Point mutations in a minibinder against a DUF1284 domain-containing protein

The target was a DUF1284 domain-containing protein from Bacillota.

Target sequence: MDSILIKPHHFIDIIKLYGSGIDRFVPDEKMGHDFYKVANEIIENPSIDLKLTIDGDDICKPCKKYHEQCVDLLTNIQGYISKDVYNKTLDKRIIKLYNLNDEYYTAKQLCSIIQNNKEYIFEVWNEEDNEVTQKRYELFLQGAHKFLDNI

Starting binder sequence: GLAKKLSTQIDQVEKEADELEAKNKKEDDDDEIEFELKQFKARIEAYKVKLAKAAAAGDSVALEALSKFRAILANHLDAIRVEFRSRVNN

A model of the two together, with the target as the first chain:
Amino acid sequence: MDSILIKPHHFIDIIKLYGSGIDRFVPDEKMGHDFYKVANEIIENPSIDLKLTIDGDDICKPCKKYHEQCVDLLTNIQGYISKDVYNKTLDKRIIKLYNLNDEYYTAKQLCSIIQNNKEYIFEVWNEEDNEVTQKRYELFLQGAHKFLDNI
Amino acid sequence: GLAKKLSTQIDQVEKEADELEAKNKKEDDDDEIEFELKQFKARIEAYKVKLAKAAAAGDSVALEALSKFRAILANHLDAIRVEFRSRVNN
């Protein structure tokens, strides 16, 4: 039972997608990232240890667009061209708002911390359309309830 | 019967997902939307397998449970549509 290196926003997205009803994630052969492996491991074992990072995590490192940082570009977020810079901004906000550090958390612990102040989701994703962030919030809440009840 | 009704309904949901996938490729070709649609379509395939198994076995309890998942699938696809509209309109 190994630990997982994960960006905070990736964890929130895993729980959100679990809340949408996905119980088993499938590979992305085009991009090659390991989102599906990490997501399945977390969903199957809420006690798994997570180590937080704002740099390359276990999802990103296999991805075709990862070269020591994400080289993908954004077209739809005002003030950001680099997806890497935007994602680091999100991750830094999550760490600050939820008072996190680079210690280990179980997936259960991290989920509980975020759920206890779930409204911070609107502060983290403050550049996106309110409808999108509202849906992220609702799906995260559904996913967090399901994830924590399986304990 | 119920199995045939559910099969028709899931085929319609799948068609709607295919339409959104085609729109994404034509308009934005967004890798995140493509990833979410890939997850959704895998969920559709798992549903079809379960439906075929339940129908072949005459498992009315499984068929009733599957009838409840249709609304959940529609809600999942709607979430992807909302995200797609936001990205195209920016």

All structures and binding outcomes reported here were computed, and none was measured.

Trial 1 tested F35N in helix 2 of the binder, where the phenylalanine lay against D28, H33 and F35 of the target. The variant was predicted to lose much of its affinity and was dropped. It could not be placed on the target with confidence, so no new contacts were assigned. A small polar amide probably could not replace a ring that nestled among the target's aromatic side chains.

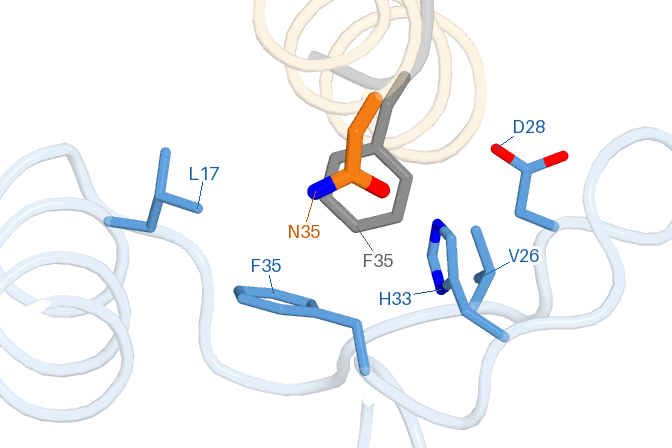
F35N, with the old side chain in gray, the new one in orange, and target residues including D28, H33 and F35 in blue. In every panel, a dashed line is a polar contact in that particular model; some don't hold up in repeat predictions, and the text doesn't count them.

Trial 2 introduced K38N at a helix 2 lysine that formed a salt bridge with target D28. Following this mutation, modelled binding was essentially unaltered, and the starting design remained the running best. The asparagine only grazed target V26. The lost salt bridge apparently contributed little, as is common for charge pairs that compete with water.

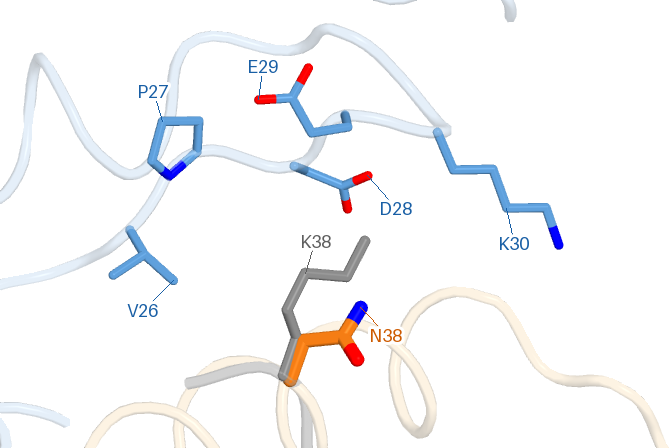
K38N beside the target stretch from V26 to K30.

Trial 3 made F35H, again replacing the binder ring that met target D28, H33 and F35. Carrying this mutation, the binder was predicted to be severely impaired relative to the running best, so phenylalanine stayed. No reliable bound arrangement emerged. Histidine is aromatic but smaller and more polar, and together with F35N the result suggested that this site needed a hydrophobic ring.

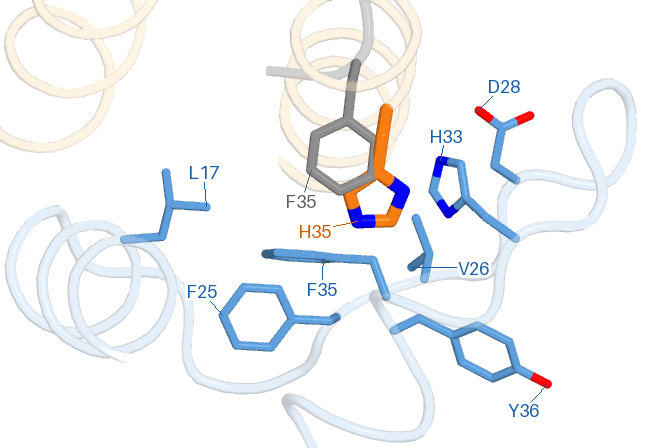
F35H among target residues including F25, D28, H33, F35 and Y36.

Trial 4 placed V82K in helix 3, where the valine rested on target E131 and V132. The computed expectation was that V82K weakened binding, and it was not kept. The position of this variant on the target was uncertain. Lysine might in principle have paired with target E131, but compact nonpolar packing seemed to matter more.

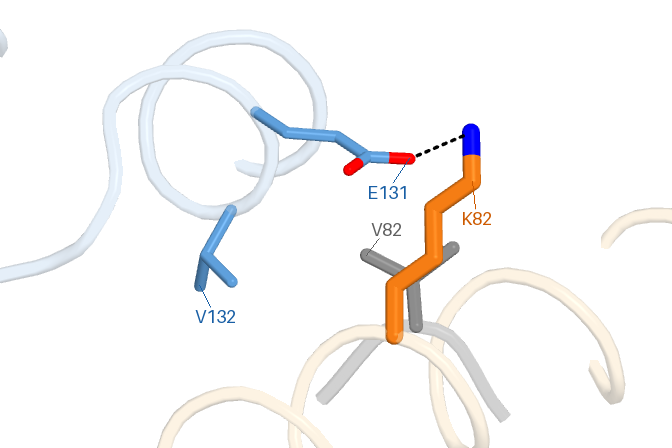
V82K with target E131 and V132.

Trial 5 tested F69K at a helix 3 position that had no consistent contact with the target. Predicted binding after the mutation was stronger, and this variant became the running best. The lysine also lacked a consistent partner at this stage, so direct contacts did not explain the gain. One possibility was that a flexible, charged side chain suited the surroundings better than a hydrophobic ring.

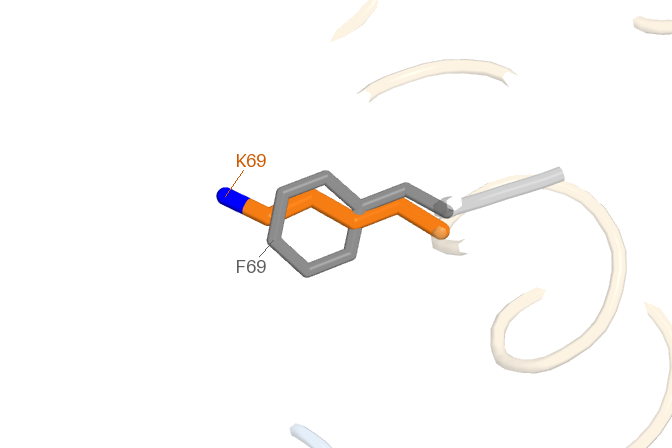
F69K, with no target residue near enough to be drawn.

Trial 6 added V82H to the F69K design, in which the valine touched target E131, V132 and K135. In sum, the mutation was a predicted setback, and valine was retained. The histidine packed against E131 alone, and binder R85 lost its salt bridge to that same target residue. As with lysine, a larger and more polar side chain appeared to fit this patch less well than valine.

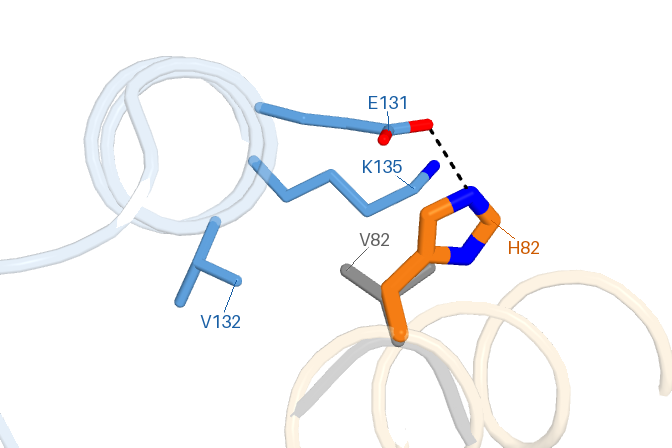
V82H with target E131, V132 and K135.

Trial 7 introduced H76F in helix 3, where the histidine lay against target S20 and I22. The variant was predicted to gain a great deal of affinity, making F69K/H76F the running best. The phenylalanine kept those contacts and also reached target L17. Elsewhere, binder N90 gained a hydrogen bond to target D129, while binder R43 lost its packing against target G21 and its hydrogen bonds to the backbone of S20 and G21. Covering the hydrophobic L17 and I22 with a nonpolar ring probably outweighed these losses.

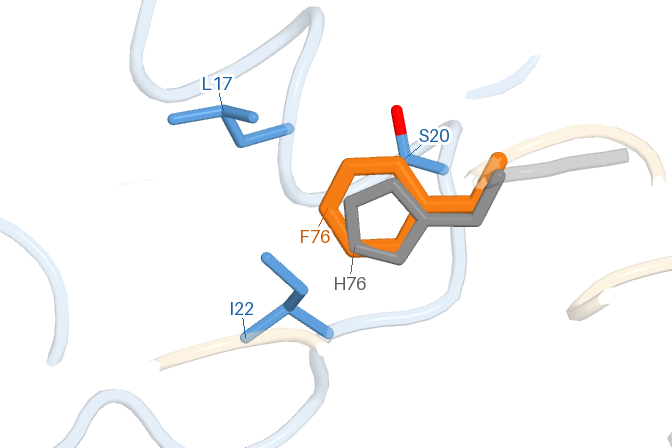
H76F with target L17, S20 and I22.

Trial 8 made A42M in helix 2, where the alanine sat against target V26. Following this mutation, computed binding was reduced, and the running best stood. The methionine still touched V26 but found no further partner. A methyl group may already have filled the available space, leaving a long, flexible chain with nothing to gain.

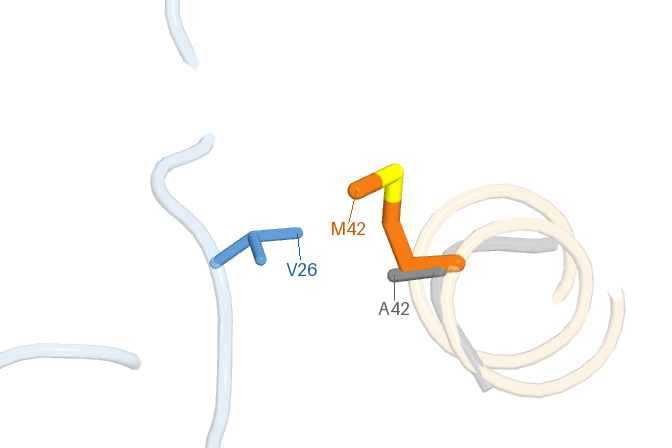
A42M with target V26.

Trial 9 tested F40L at a helix 2 phenylalanine that made no persistent target contact. Carrying this mutation, the binder was improved in predicted binding, and F40L/F69K/H76F became the running best. The leucine itself only brushed target I22. However, binder R43 now lay against target R24 and hydrogen bonded to its backbone, while binder E36 lost contact with target L17 and binder N90 lost its hydrogen bond to target D129. The benefit was probably indirect, with the smaller side chain letting its neighbors settle differently against the target loop.

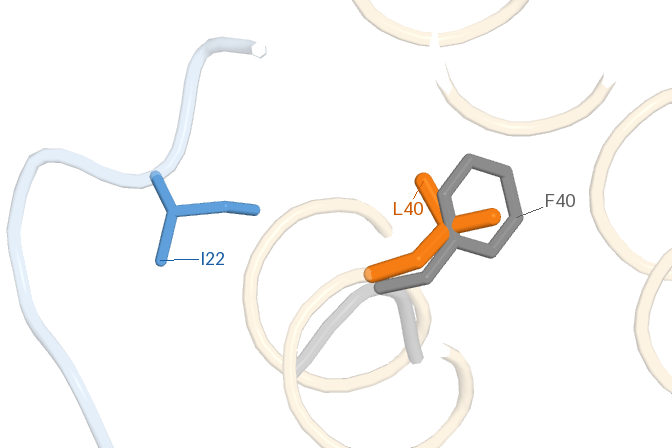
F40L with target I22.

Trial 10 placed E83L in helix 3, replacing a glutamate that formed a salt bridge with target K16. The expectation was that E83L left binding about unchanged, and it was not adopted. The leucine packed against target V132. Binder E36 and V82 gained contacts with target L17 and K135, respectively, and binder R87 paired with target E128. Against this, binder D31 lost its packing with target M31, and binder E32 its salt bridge with target K83. The gains and losses plausibly cancelled.

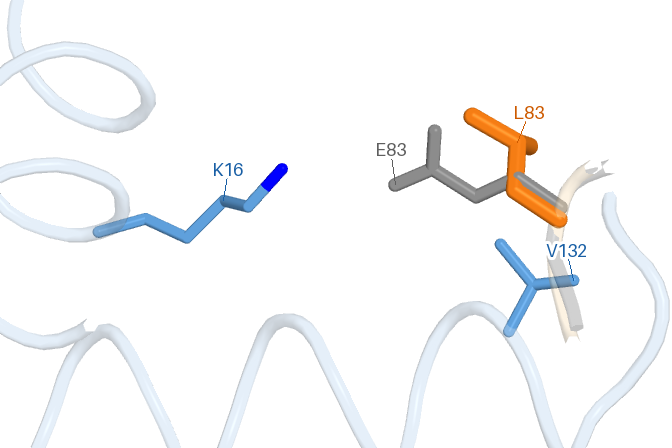
E83L with target K16 and V132.

Trial 11 introduced K38R at the helix 2 lysine, which in the running best leaned on target V26. Modelled binding after the mutation was about the same, so lysine stayed. The arginine maintained the V26 contact and added a salt bridge to target D28. Since neither removing this bridge in trial 2 nor forming it here mattered much, it seemed to be dispensable.

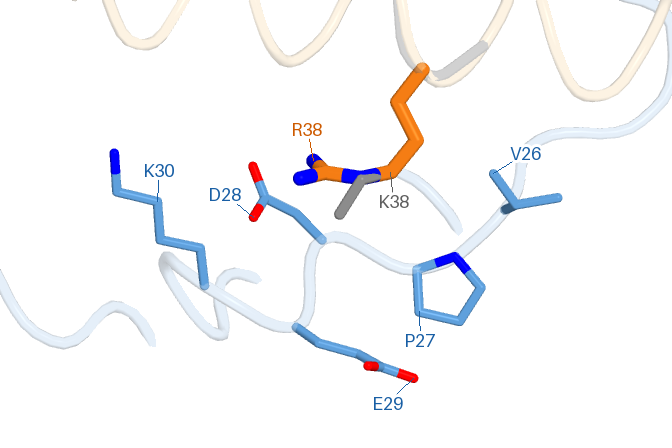
K38R beside the target stretch from V26 to K30.

Trial 12 made D78E in helix 3, where the aspartate was in only marginal contact with target K135. Overall, the prediction was a neutral change, and the mutation was set aside. The glutamate touched K135 just as lightly. Extending the acid by one methylene group preserved its charge and apparently did nothing to tighten the pairing.

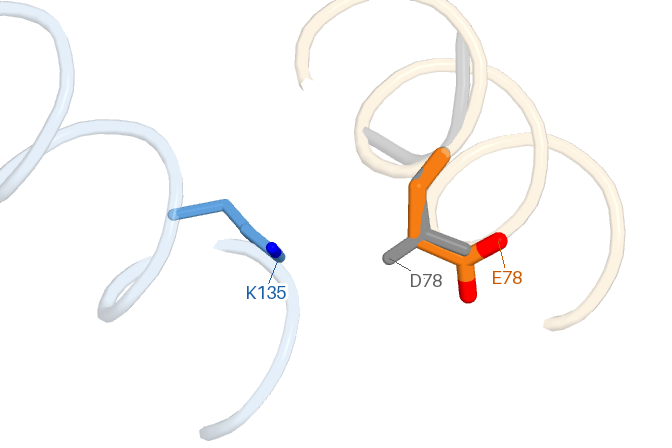
D78E with target K135.

Trial 13 tested F76S, replacing the helix 3 ring that covered target L17, S20 and I22. The variant was predicted to lose affinity by a wide margin, and phenylalanine was retained. The serine hydrogen bonded to the backbone of target S20, as did binder R43, but the ring's packing was gone. Binder R43 also gave up its bond to the target R24 backbone, and binder K38 its contact with target V26. Binder E34 lost its salt bridge to target K30 and approached the like-charged target D28, although binder E36 regained target L17. The order of phenylalanine above both histidine and serine suggested that hydrophobic coverage counted for more here than hydrogen bonding.

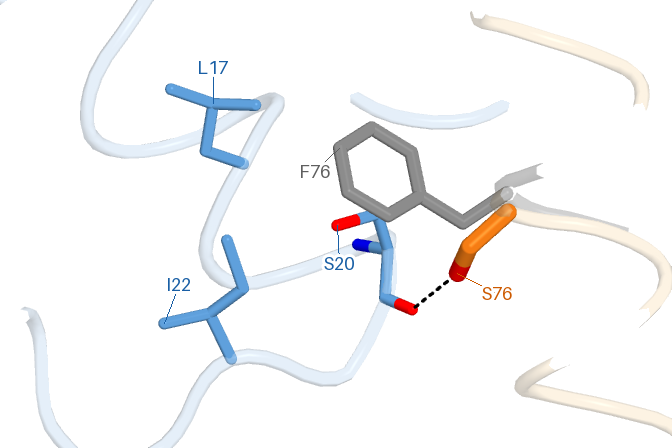
F76S with target L17, S20 and I22.

Trial 14 introduced R87I near the end of helix 3, where the arginine lay along target N76. Following this mutation, predicted binding was effectively unaltered, and the running best was kept. The isoleucine made only glancing contact with N76. Losing both the charge and most of the packing at little cost implied that this position was peripheral.

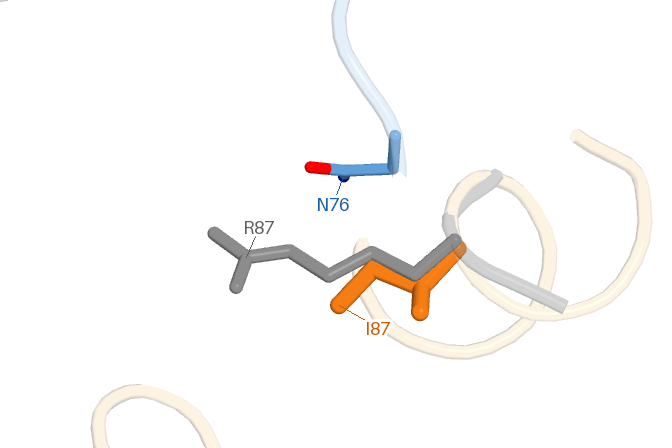
R87I with target N76.

Trial 15 made D28S in helix 1 of the binder, at an aspartate that scarcely reached target T75. Carrying this mutation, the binder was about unchanged in computed binding, and it was not taken forward. The serine had no regular target partner, while binder E36 picked up a contact with target L17. The position probably lay too far out on the rim for this exchange to matter.

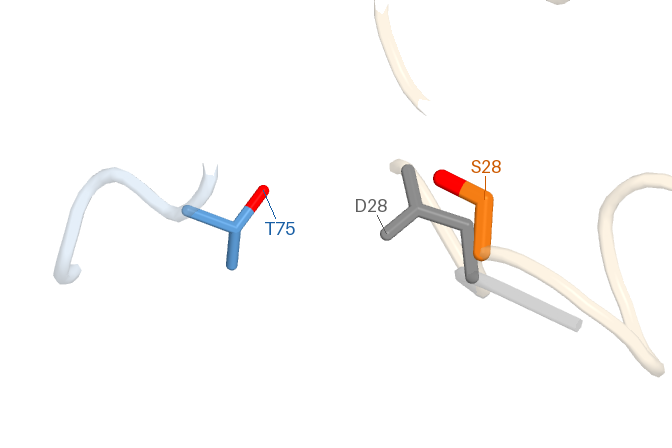
Binder D28S with target T75.

Trial 16 placed A79G in helix 3, where the alanine's methyl group pressed against target K135. The expectation was that A79G greatly weakened binding, so alanine stayed. The glycine hardly reached K135, and the only contact gained was between binder E36 and target L17. Removing the methyl group likely left a gap in the interface, and the flexibility of glycine may also have destabilized the helix.

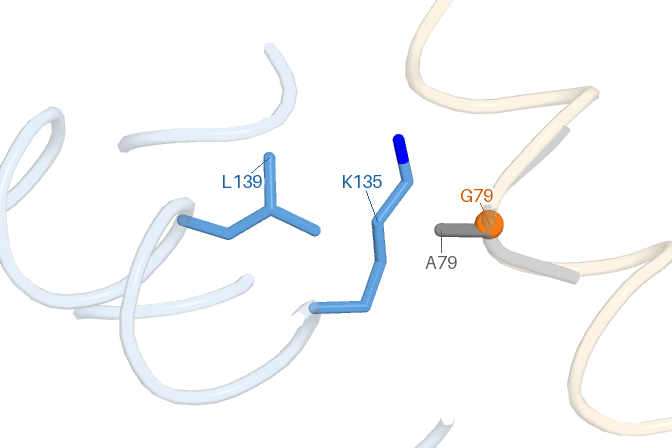
A79G with target K135 and L139.

Trial 17 tested A79W at the same alanine facing target K135. Predicted binding after the mutation was far weaker, and the variant was discarded. The tryptophan touched target K16, V132, K135, R136 and L139, but binder E83 lost its salt bridge with target K16 and binder S86 its packing against target D129. Despite its wider reach, the bulky ring probably held helix 3 away from the target. Together with A79G, this pointed to a closely fitted site with room for a small side chain.

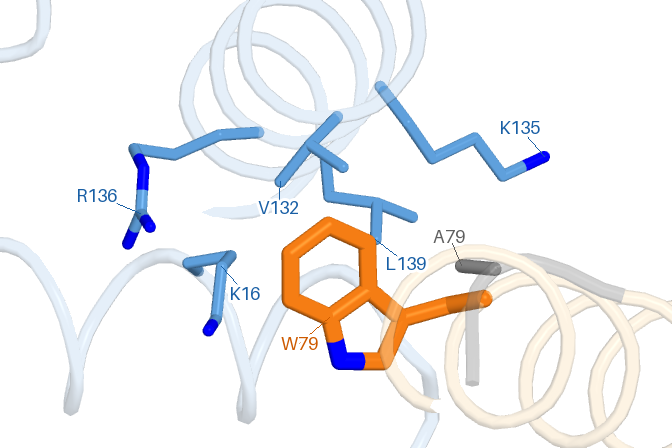
A79W with target K16, V132, K135, R136 and L139.

The best design overall was F40L/F69K/H76F, which was predicted to bind far better than the starting design and had a confidently modelled interface. In this complex, binder K69 did engage the target, lying against G21, hydrogen bonding to its backbone and forming a salt bridge with D23. These contacts offered a possible reason to prefer lysine, although they were not evident when it was introduced. Binder R43 also paired with target D23.

Final binder sequence: GLAKKLSTQIDQVEKEADELEAKNKKEDDDDEIEFELKQLKARIEAYKVKLAKAAAAGDSVALEALSKKRAILANFLDAIRVEFRSRVNN

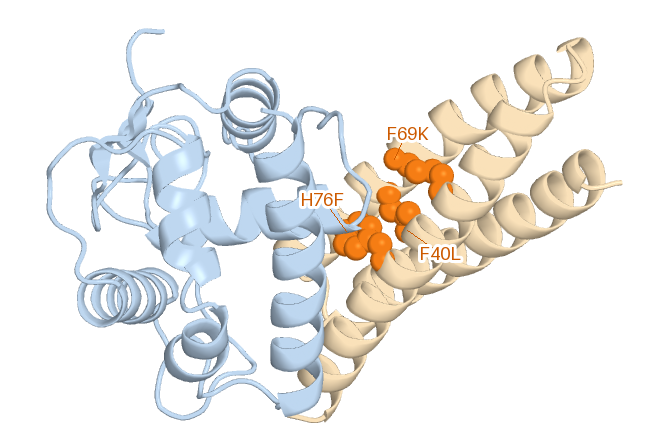
The whole final complex, with the target in pale blue, the binder in pale orange, and the side chains changed by F40L/F69K/H76F as orange spheres.

Taken together, the predictions favored a binder anchored by hydrophobic rings, with F35 against target D28, H33 and F35, and F76 against target L17, S20 and I22. They favored small nonpolar side chains where the helices approached the target closely, namely binder A42 at target V26, binder A79 at target K135, and binder V82 at target E131 and V132. Beside the target loop from G21 to R24, leucine at binder position 40 and lysine at 69 were each preferred to phenylalanine. Binder positions 28, 38, 78, 83 and 87 tolerated the substitutions tried, and the salt bridges at 38 and 83 appeared expendable. The changes to avoid, on these predictions, were polar replacements for either anchoring ring, larger polar residues at 82, added bulk at 42 or 79, and glycine at 79.